# Minibinder variants against an Activator of Hsp90 ATPase homologue 1/2-like protein

The target is Activator of Hsp90 ATPase homologue 1/2-like C-terminal domain-containing protein.

Target sequence: MNAVAQVVAKAEMLIRRPIAEVFEAFVDPAITARFWFSRGDARLEAGKRLRWHWDMYGVSQEIEVKDLQTNRRILIEWPNGDSNPSQVEWLFEELPGAGTFVSIRNSGFVGTPEEVIPRVVDATEGFTLVLAGLKACLEHGIALNLVADRFPRGLDG

Starting binder, the first template: MSKHKKVERLRLEEQRGDRLLLKDENSGQTFIATQEQAVELVKIAKADQYDELEKFEFTEEEFRQ

Predicted structure:
């Protein structure tokens, strides 16, 4: 067993909305597209493969839904450059009287440390912006366009 | 002699400017590093070179700079 050190990205945030609403915002691509990717092919469903599109960047990625536990957990796999897919896990926790604590972890990055460290930093920054956009969307009905505005000159820019 | 435990799973806890606060989830050890230093930290951890981990020990004041 290779117990080589792994590097994990994590972003967490309290969203002051009910857990069913917050969970659904990641499952229904019509909602998710308000704060993250621009469109998704289908609702998340365990065992299914589907595609998310970042049309603002002209890119897309196929994802595989590995686990879906209503109001508790989402686990997906998605591309990790030229290597094996990495995993993204959402955990949802109801904080009575306060809302929903969302924890997103991106793990399983494979590659040299030179390849992995920048991807972990990018994922941490990216998911933090995703959670901030979600918060604005669900709590205040405001589209902040944080994902698009992170790279206004494009991904090469 | 080693006061450092095996580093198995580093989580990025916080980023301030060009400095990263990394925590090993299993041992609780923390490290402060630039991206280039984090690359070296992972290489040291993969090589089980625990005595080399001392160069990533920073005070909280150093992280805030």
């Amino acid at each position: 067993m290779n117990a080589v050190a792994q590097v994990v990205a994590k972003a967490e945030m309290l969203i002051r909305r009910p857990i069913a609403e917050v969970f659904e915002a990641f499952v229904d691509p019509a909602i998710t597209a308000r704060f993250w990717f621009s469109r998704g092919d289908a609702r998340l469903e365990a065992g299914k493969r589907l595609r998310w599109h970042w049309d603002m960047y002209g890119v897309s990625q196929e994802i595989e839904v590995k686990d879906l536990q209503t109001n508790r957990r989402i686990l997906i796999e998605w591309p990790n450059g030229d290597s094996n897919p990495s995993q993204v896990e959402w955990l949802f926790e109801e904080l009575p009287g306060a809302g929903t604590f969302v924890s997103i972890r991106n793990s399983g990055f494979v590659g040299t440390p030179e390849e992995v460290i920048p991807r972990v930093v990018d994922a941490t920054e990216g998911f933090t912006l995703v959670l901030a956009g979600l918060k604005a969307c669900l709590e205040h009905g405001i589209a902040l366009n944080l994902v698009a505005d992170r790279f206004p000159r494009g991904l090469d820019g | 002699m080693s006061k450092h435990k095996k580093v198995e799973r580093l989580r990025l806890e916080e980023q301030r400017g060009d400095r990263l606060l990394l925590k090993d989830e299993n041992s609780g050890q923390t490290f402060i590093a630039t991206q280039e230093q984090a690359v070296e930290l992972v290489k040291i951890a993969k090589a089980d070179q625990y005595d080399e981990l001392e160069k990533f020990e920073f005070t909280e004041e150093e992280f805030r700079q």

All structures and effects here are computed predictions, and none is confirmed by experiment.

## L20Y + E25M

Introducing L20Y + E25M is predicted to lower binding sharply. In the template, binder strand residue L20 rests against target V121, and binder loop residue E25 forms a salt bridge with target R105. The variant cannot be placed reliably on the target. Tyrosine may crowd V121 and methionine cannot pair charges with arginine, but either swap could be responsible.

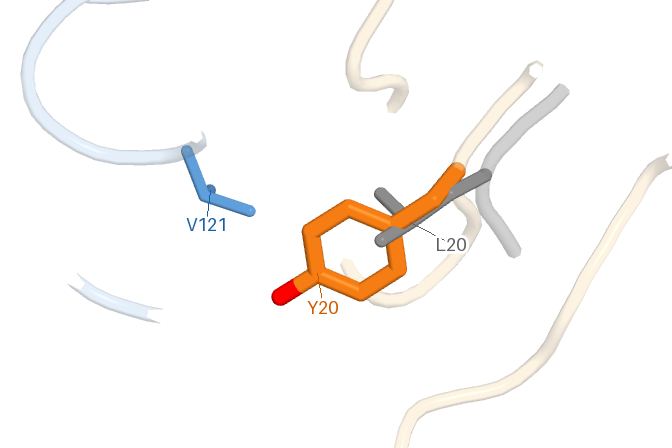
L20Y overlaid on the template's pose near target V121, with the old side chain gray, the new one orange and target residues blue. Dashes in these pictures mark polar contacts in a single prediction; the description keeps to bonds found in a majority of the models.

## R9T + L10P

With R9T + L10P on the binder, predicted binding is far down against the template. Binder R9 lies against target V8, while the backbone of binder L10 hydrogen bonds to target Q6 and V8, pairing strand with strand. The variant's position is uncertain. Proline lacks an amide hydrogen and plausibly breaks this pairing, though R9T may contribute.

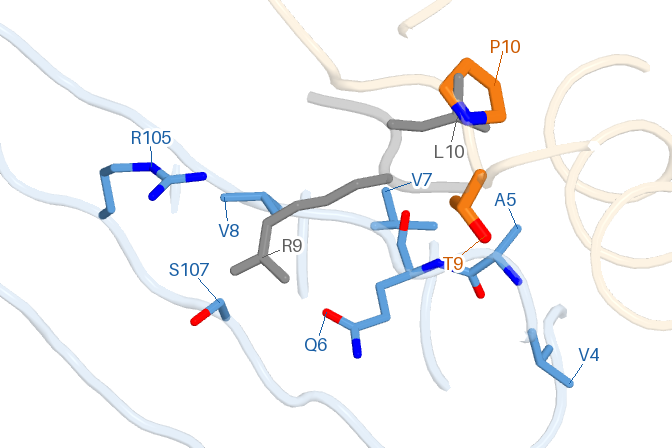
R9T + L10P overlaid on the template's pose, with target Q6, V7, V8 and R105.

## K6V + E8N

Variant K6V + E8N has lower predicted affinity than the template. Both are binder loop positions: K6 grazes target A3, and E8 shares a backbone hydrogen bond with target Q6. No dependable complex emerges. Asparagine could make the same backbone bond, so the contacts do not explain the loss.

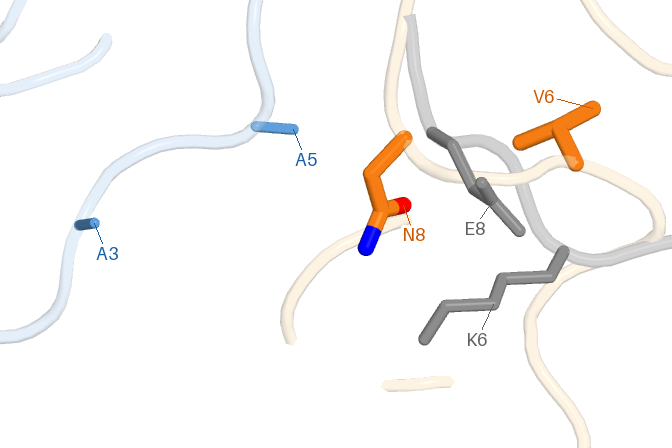
K6V + E8N beside target A3 and A5.

## K46N + D48G

The computed effect of K46N + D48G is favorable for binding. In the binder's first helix, N46 keeps lysine's contact with target V4 and adds a hydrogen bond to the backbone of target A5. Binder loop position 48 has no lasting contact before or after, while binder R11 picks up target V8. A short amide seems to suit this target loop, although neither swap is tested alone. This variant becomes the template.

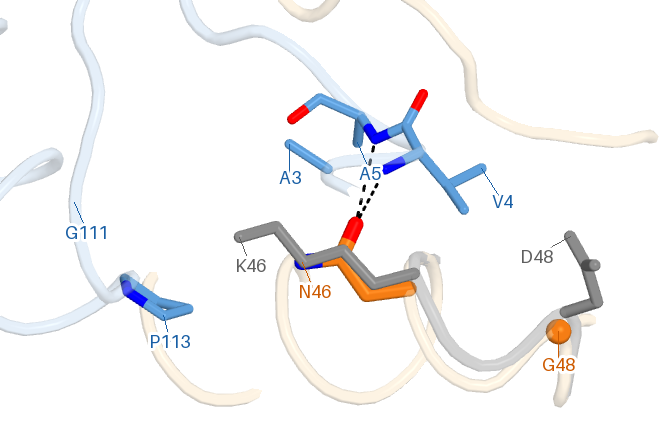
K46N + D48G with target A3, V4, A5 and P113.

## L12P + A38E

Given L12P + A38E, the variant is expected to fall far short of the template in binding. Binder L12 pairs its backbone with target V8 and nestles against target helix residues V120, V121 and T124. Binder helix residue A38 meets target I117. The variant has no trustworthy placement. Proline probably disrupts the strand, and glutamate would bring bulk and charge to a hydrophobic contact.

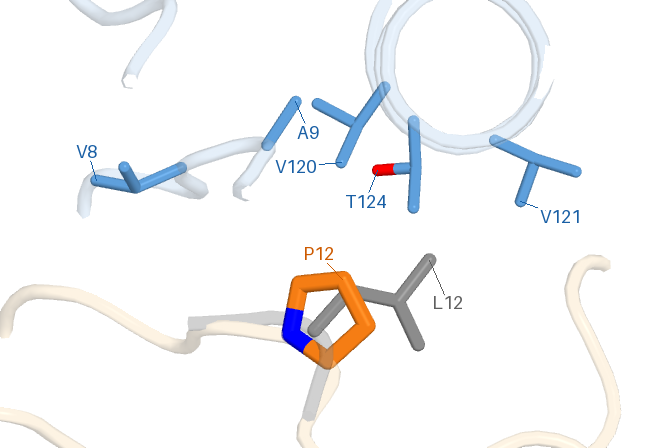
L12P overlaid on the template's pose, with target V8, V120, V121 and T124.

## R11V

Introducing R11V is predicted to raise binding greatly. Binder strand residue R11 touches target V8 and K10, but holds its positive charge near target K10 and R105. Valine keeps both packing contacts without the charge. Relief of repulsion is the likely reason, perhaps helped by valine's preference for strands. R11V is carried forward in the template.

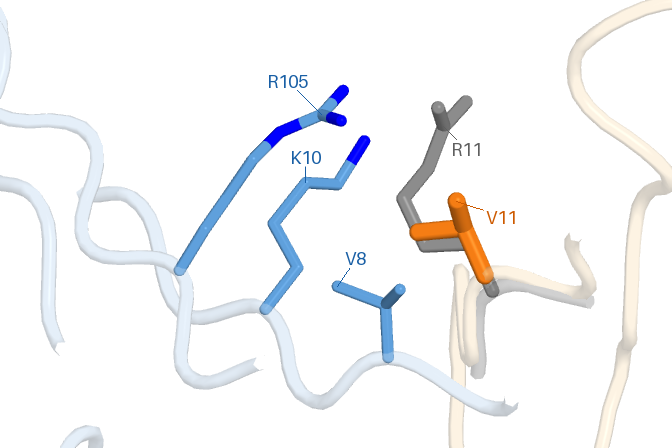
R11V with target V8, K10 and R105.

## E13W

With E13W on the binder, modelled binding is about flat against the template. This strand position gives up a salt bridge with target K10, and tryptophan leans on the same lysine instead. The two interactions may be of similar value. The template keeps E13.

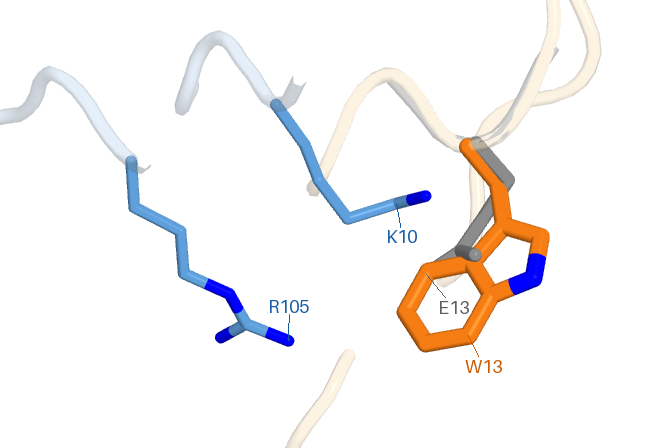
E13W with target K10 and R105.

## E25D + A38Q

Variant E25D + A38Q has much lower predicted affinity than the template, and its bound arrangement is unresolved. Aspartate keeps the charge of binder E25 but may be too short to reach target R105. Glutamine may not fit where binder A38 meets target I117. Both positions also figure in earlier large losses, but always with a second swap.

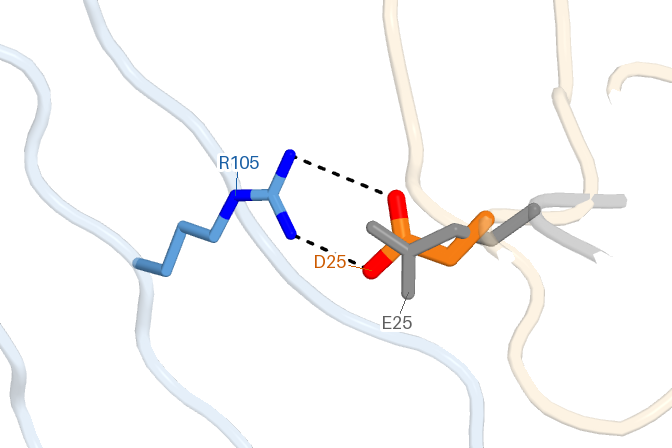
E25D beside target R105.

## V11L + V39F

The computed effect of V11L + V39F is unfavorable for binding. Binder L11 retains target V8 but loses target K10. On the binder helix, F39 keeps valine's contacts with target P113, E114 and I117 and adds P118, while binder Q35 loses target V121. The ring may displace the helix, or leucine may suit the strand less well.

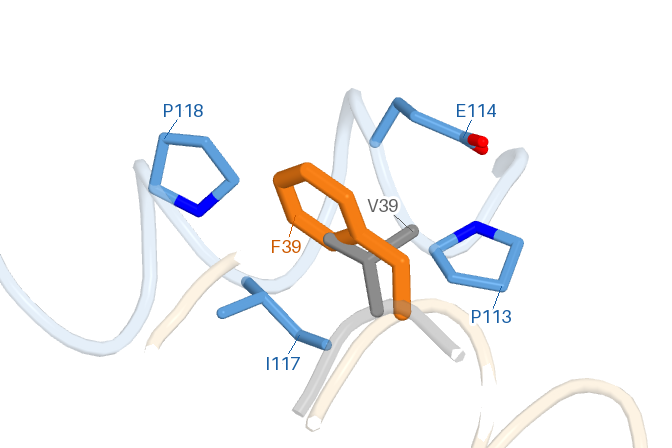
V39F with target P113, E114, I117 and P118.

## L10V

Given L10V, the variant is expected to roughly equal the template in binding. Both residues make the same backbone hydrogen bonds to target Q6 and V8, which suggests that this binder position works mainly through its main chain. The template keeps L10.

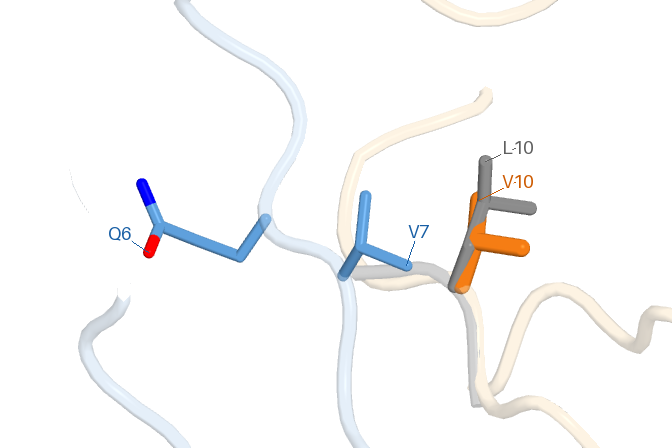
L10V beside target Q6 and V7.

## R9L + Q49E

Introducing R9L + Q49E is predicted to leave binding essentially intact. In this template, binder R9 hydrogen bonds to target Q6, touches V8 and sits near the like charge of R105. Leucine packs against target Q6 and V8, and binder L10 gains target V7. Binder loop position 49 makes no sustained contact either way. Reduced repulsion may offset the lost hydrogen bond. Neither swap is kept.

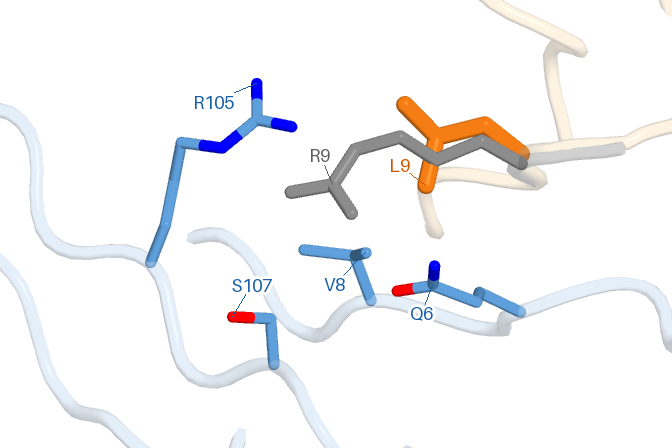
R9L with target Q6, V8, R105 and S107.

## Q15I + F58G

With Q15I + F58G on the binder, predicted binding is up against the template. Binder strand position 15 exchanges a hydrogen bond to target E125 for packing against target T124. Binder loop position 58 has no consistent target contact as either residue. Nonpolar packing on the target helix is a plausible source of the gain, but an indirect effect of F58G cannot be excluded. Both swaps enter the template.

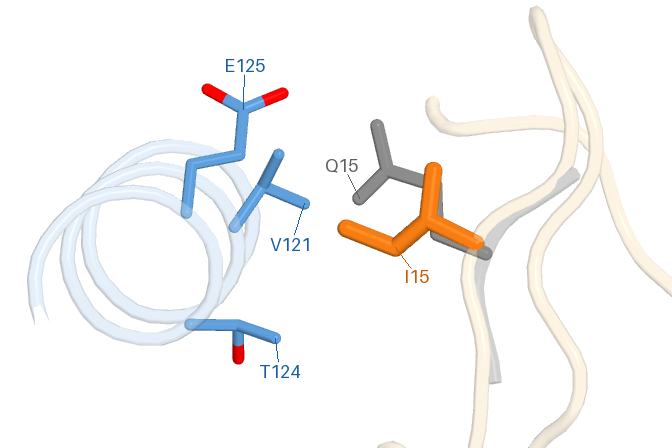
Q15I with target V121, T124 and E125.

## K43M

Variant K43M has predicted affinity similar to the template's. Methionine preserves this binder helix position's contact with target P113 but loses the salt bridge to target E114. That charge pair appears to add little, as is common when water competes for charged groups. The template keeps K43.

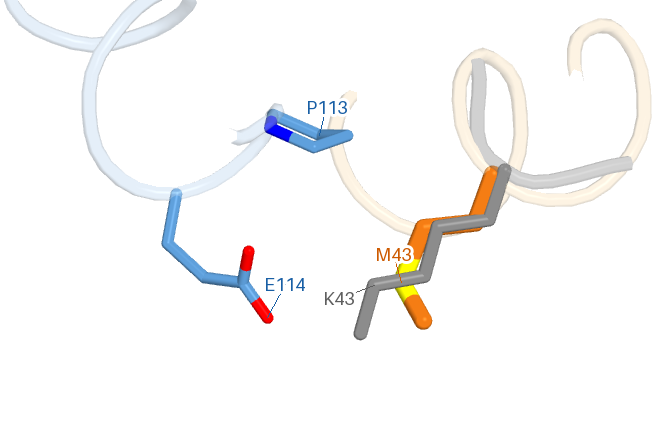
K43M with target P113 and E114.

## K43Y + N46T

The computed effect of K43Y + N46T is about neutral for binding. Binder Y43 lies against target P113 and E114, replacing the salt bridge with a hydrogen bond to E114. Binder T46 retains the contact with target V4 and the bond to the A5 backbone, and adds a backbone hydrogen bond to target N2. Both seem to fill their predecessors' roles, and neither is kept.

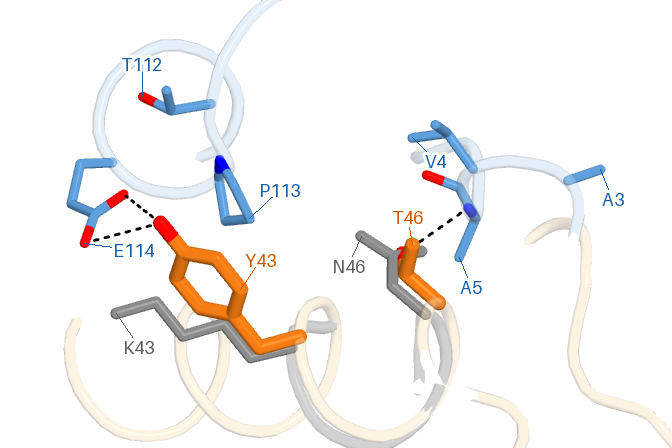
K43Y + N46T with target V4, A5, P113 and E114.

## L12W + G48H

Given L12W + G48H, the variant is expected to bind far more weakly than the template. Binder W12 keeps leucine's contacts and also reaches target V7 and I117. Binder V11 and V42 gain target V8 and V7, respectively. However, binder I15, L20 and A38 lose their respective partners, target T124, V121 and I117. Binder position 48 only brushes the target, at N2 before and A3 after. The bulky indole probably pries its neighbors away, though the swap is not isolated.

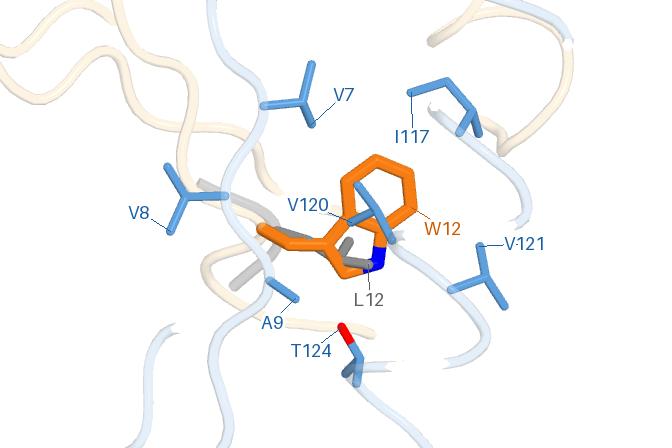
L12W with target V7, V8, I117, V120, V121 and T124.

## R9L + E54D

Introducing R9L + E54D is predicted to leave binding about unchanged. Binder L9 sheds both the hydrogen bond to target Q6 and the charge near R105, and here only skims target Q6 and V8. Binder L10 again gains target V7. Position 54, in the binder's second helix, makes no stable contact before or after. Loss and relief may again cancel, and the template stands.

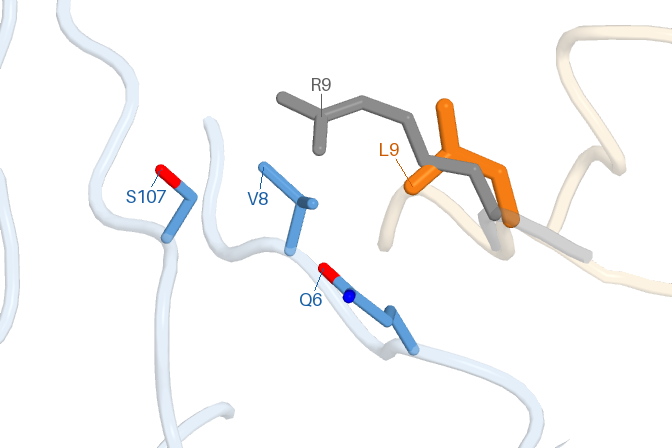
R9L with target Q6, V8 and S107.

## R11V + Q15I + K46N + D48G + F58G

The best design overall carries these five swaps. It is predicted to bind far better than the start, and its interface is modelled with confidence.

Final sequence: MSKHKKVERLVLEEIRGDRLLLKDENSGQTFIATQEQAVELVKIANAGQYDELEKFEGTEEEFRQ

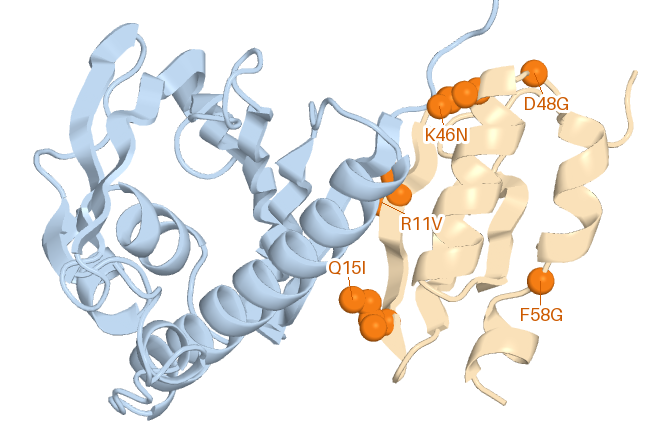
The whole final complex, with the target pale blue, the binder pale orange and side chains that differ from the start as orange spheres.

## What the target wants from a binder

The predictions favor backbone pairing between binder positions 8, 10 and 12 and target Q6 and V8. Position 10 accepts leucine or valine. The clearest single gain comes from a small, uncharged valine at binder position 11, near target K10 and R105. Binder E13 and E25 pair with those positive residues, although position 13 also tolerates tryptophan. Position 9 takes arginine or leucine.

Against the target helix, the favored binder presents modestly sized nonpolar side chains (L12, I15, L20, A38, V39 and V42) alongside Q35. Binder position 43 accepts lysine, methionine or tyrosine against target P113. Position 46 does well with a short polar residue, asparagine or threonine, that bonds to the backbone of target A5.

The predictions argue against proline in the binder's pairing strand and against arginine at position 11. They also disfavor bulkier residues at 12, 20, 38 and 39, and replacement of E25. Apart from position 11, these cautions rest on paired swaps, so the blame on any one position is an inference.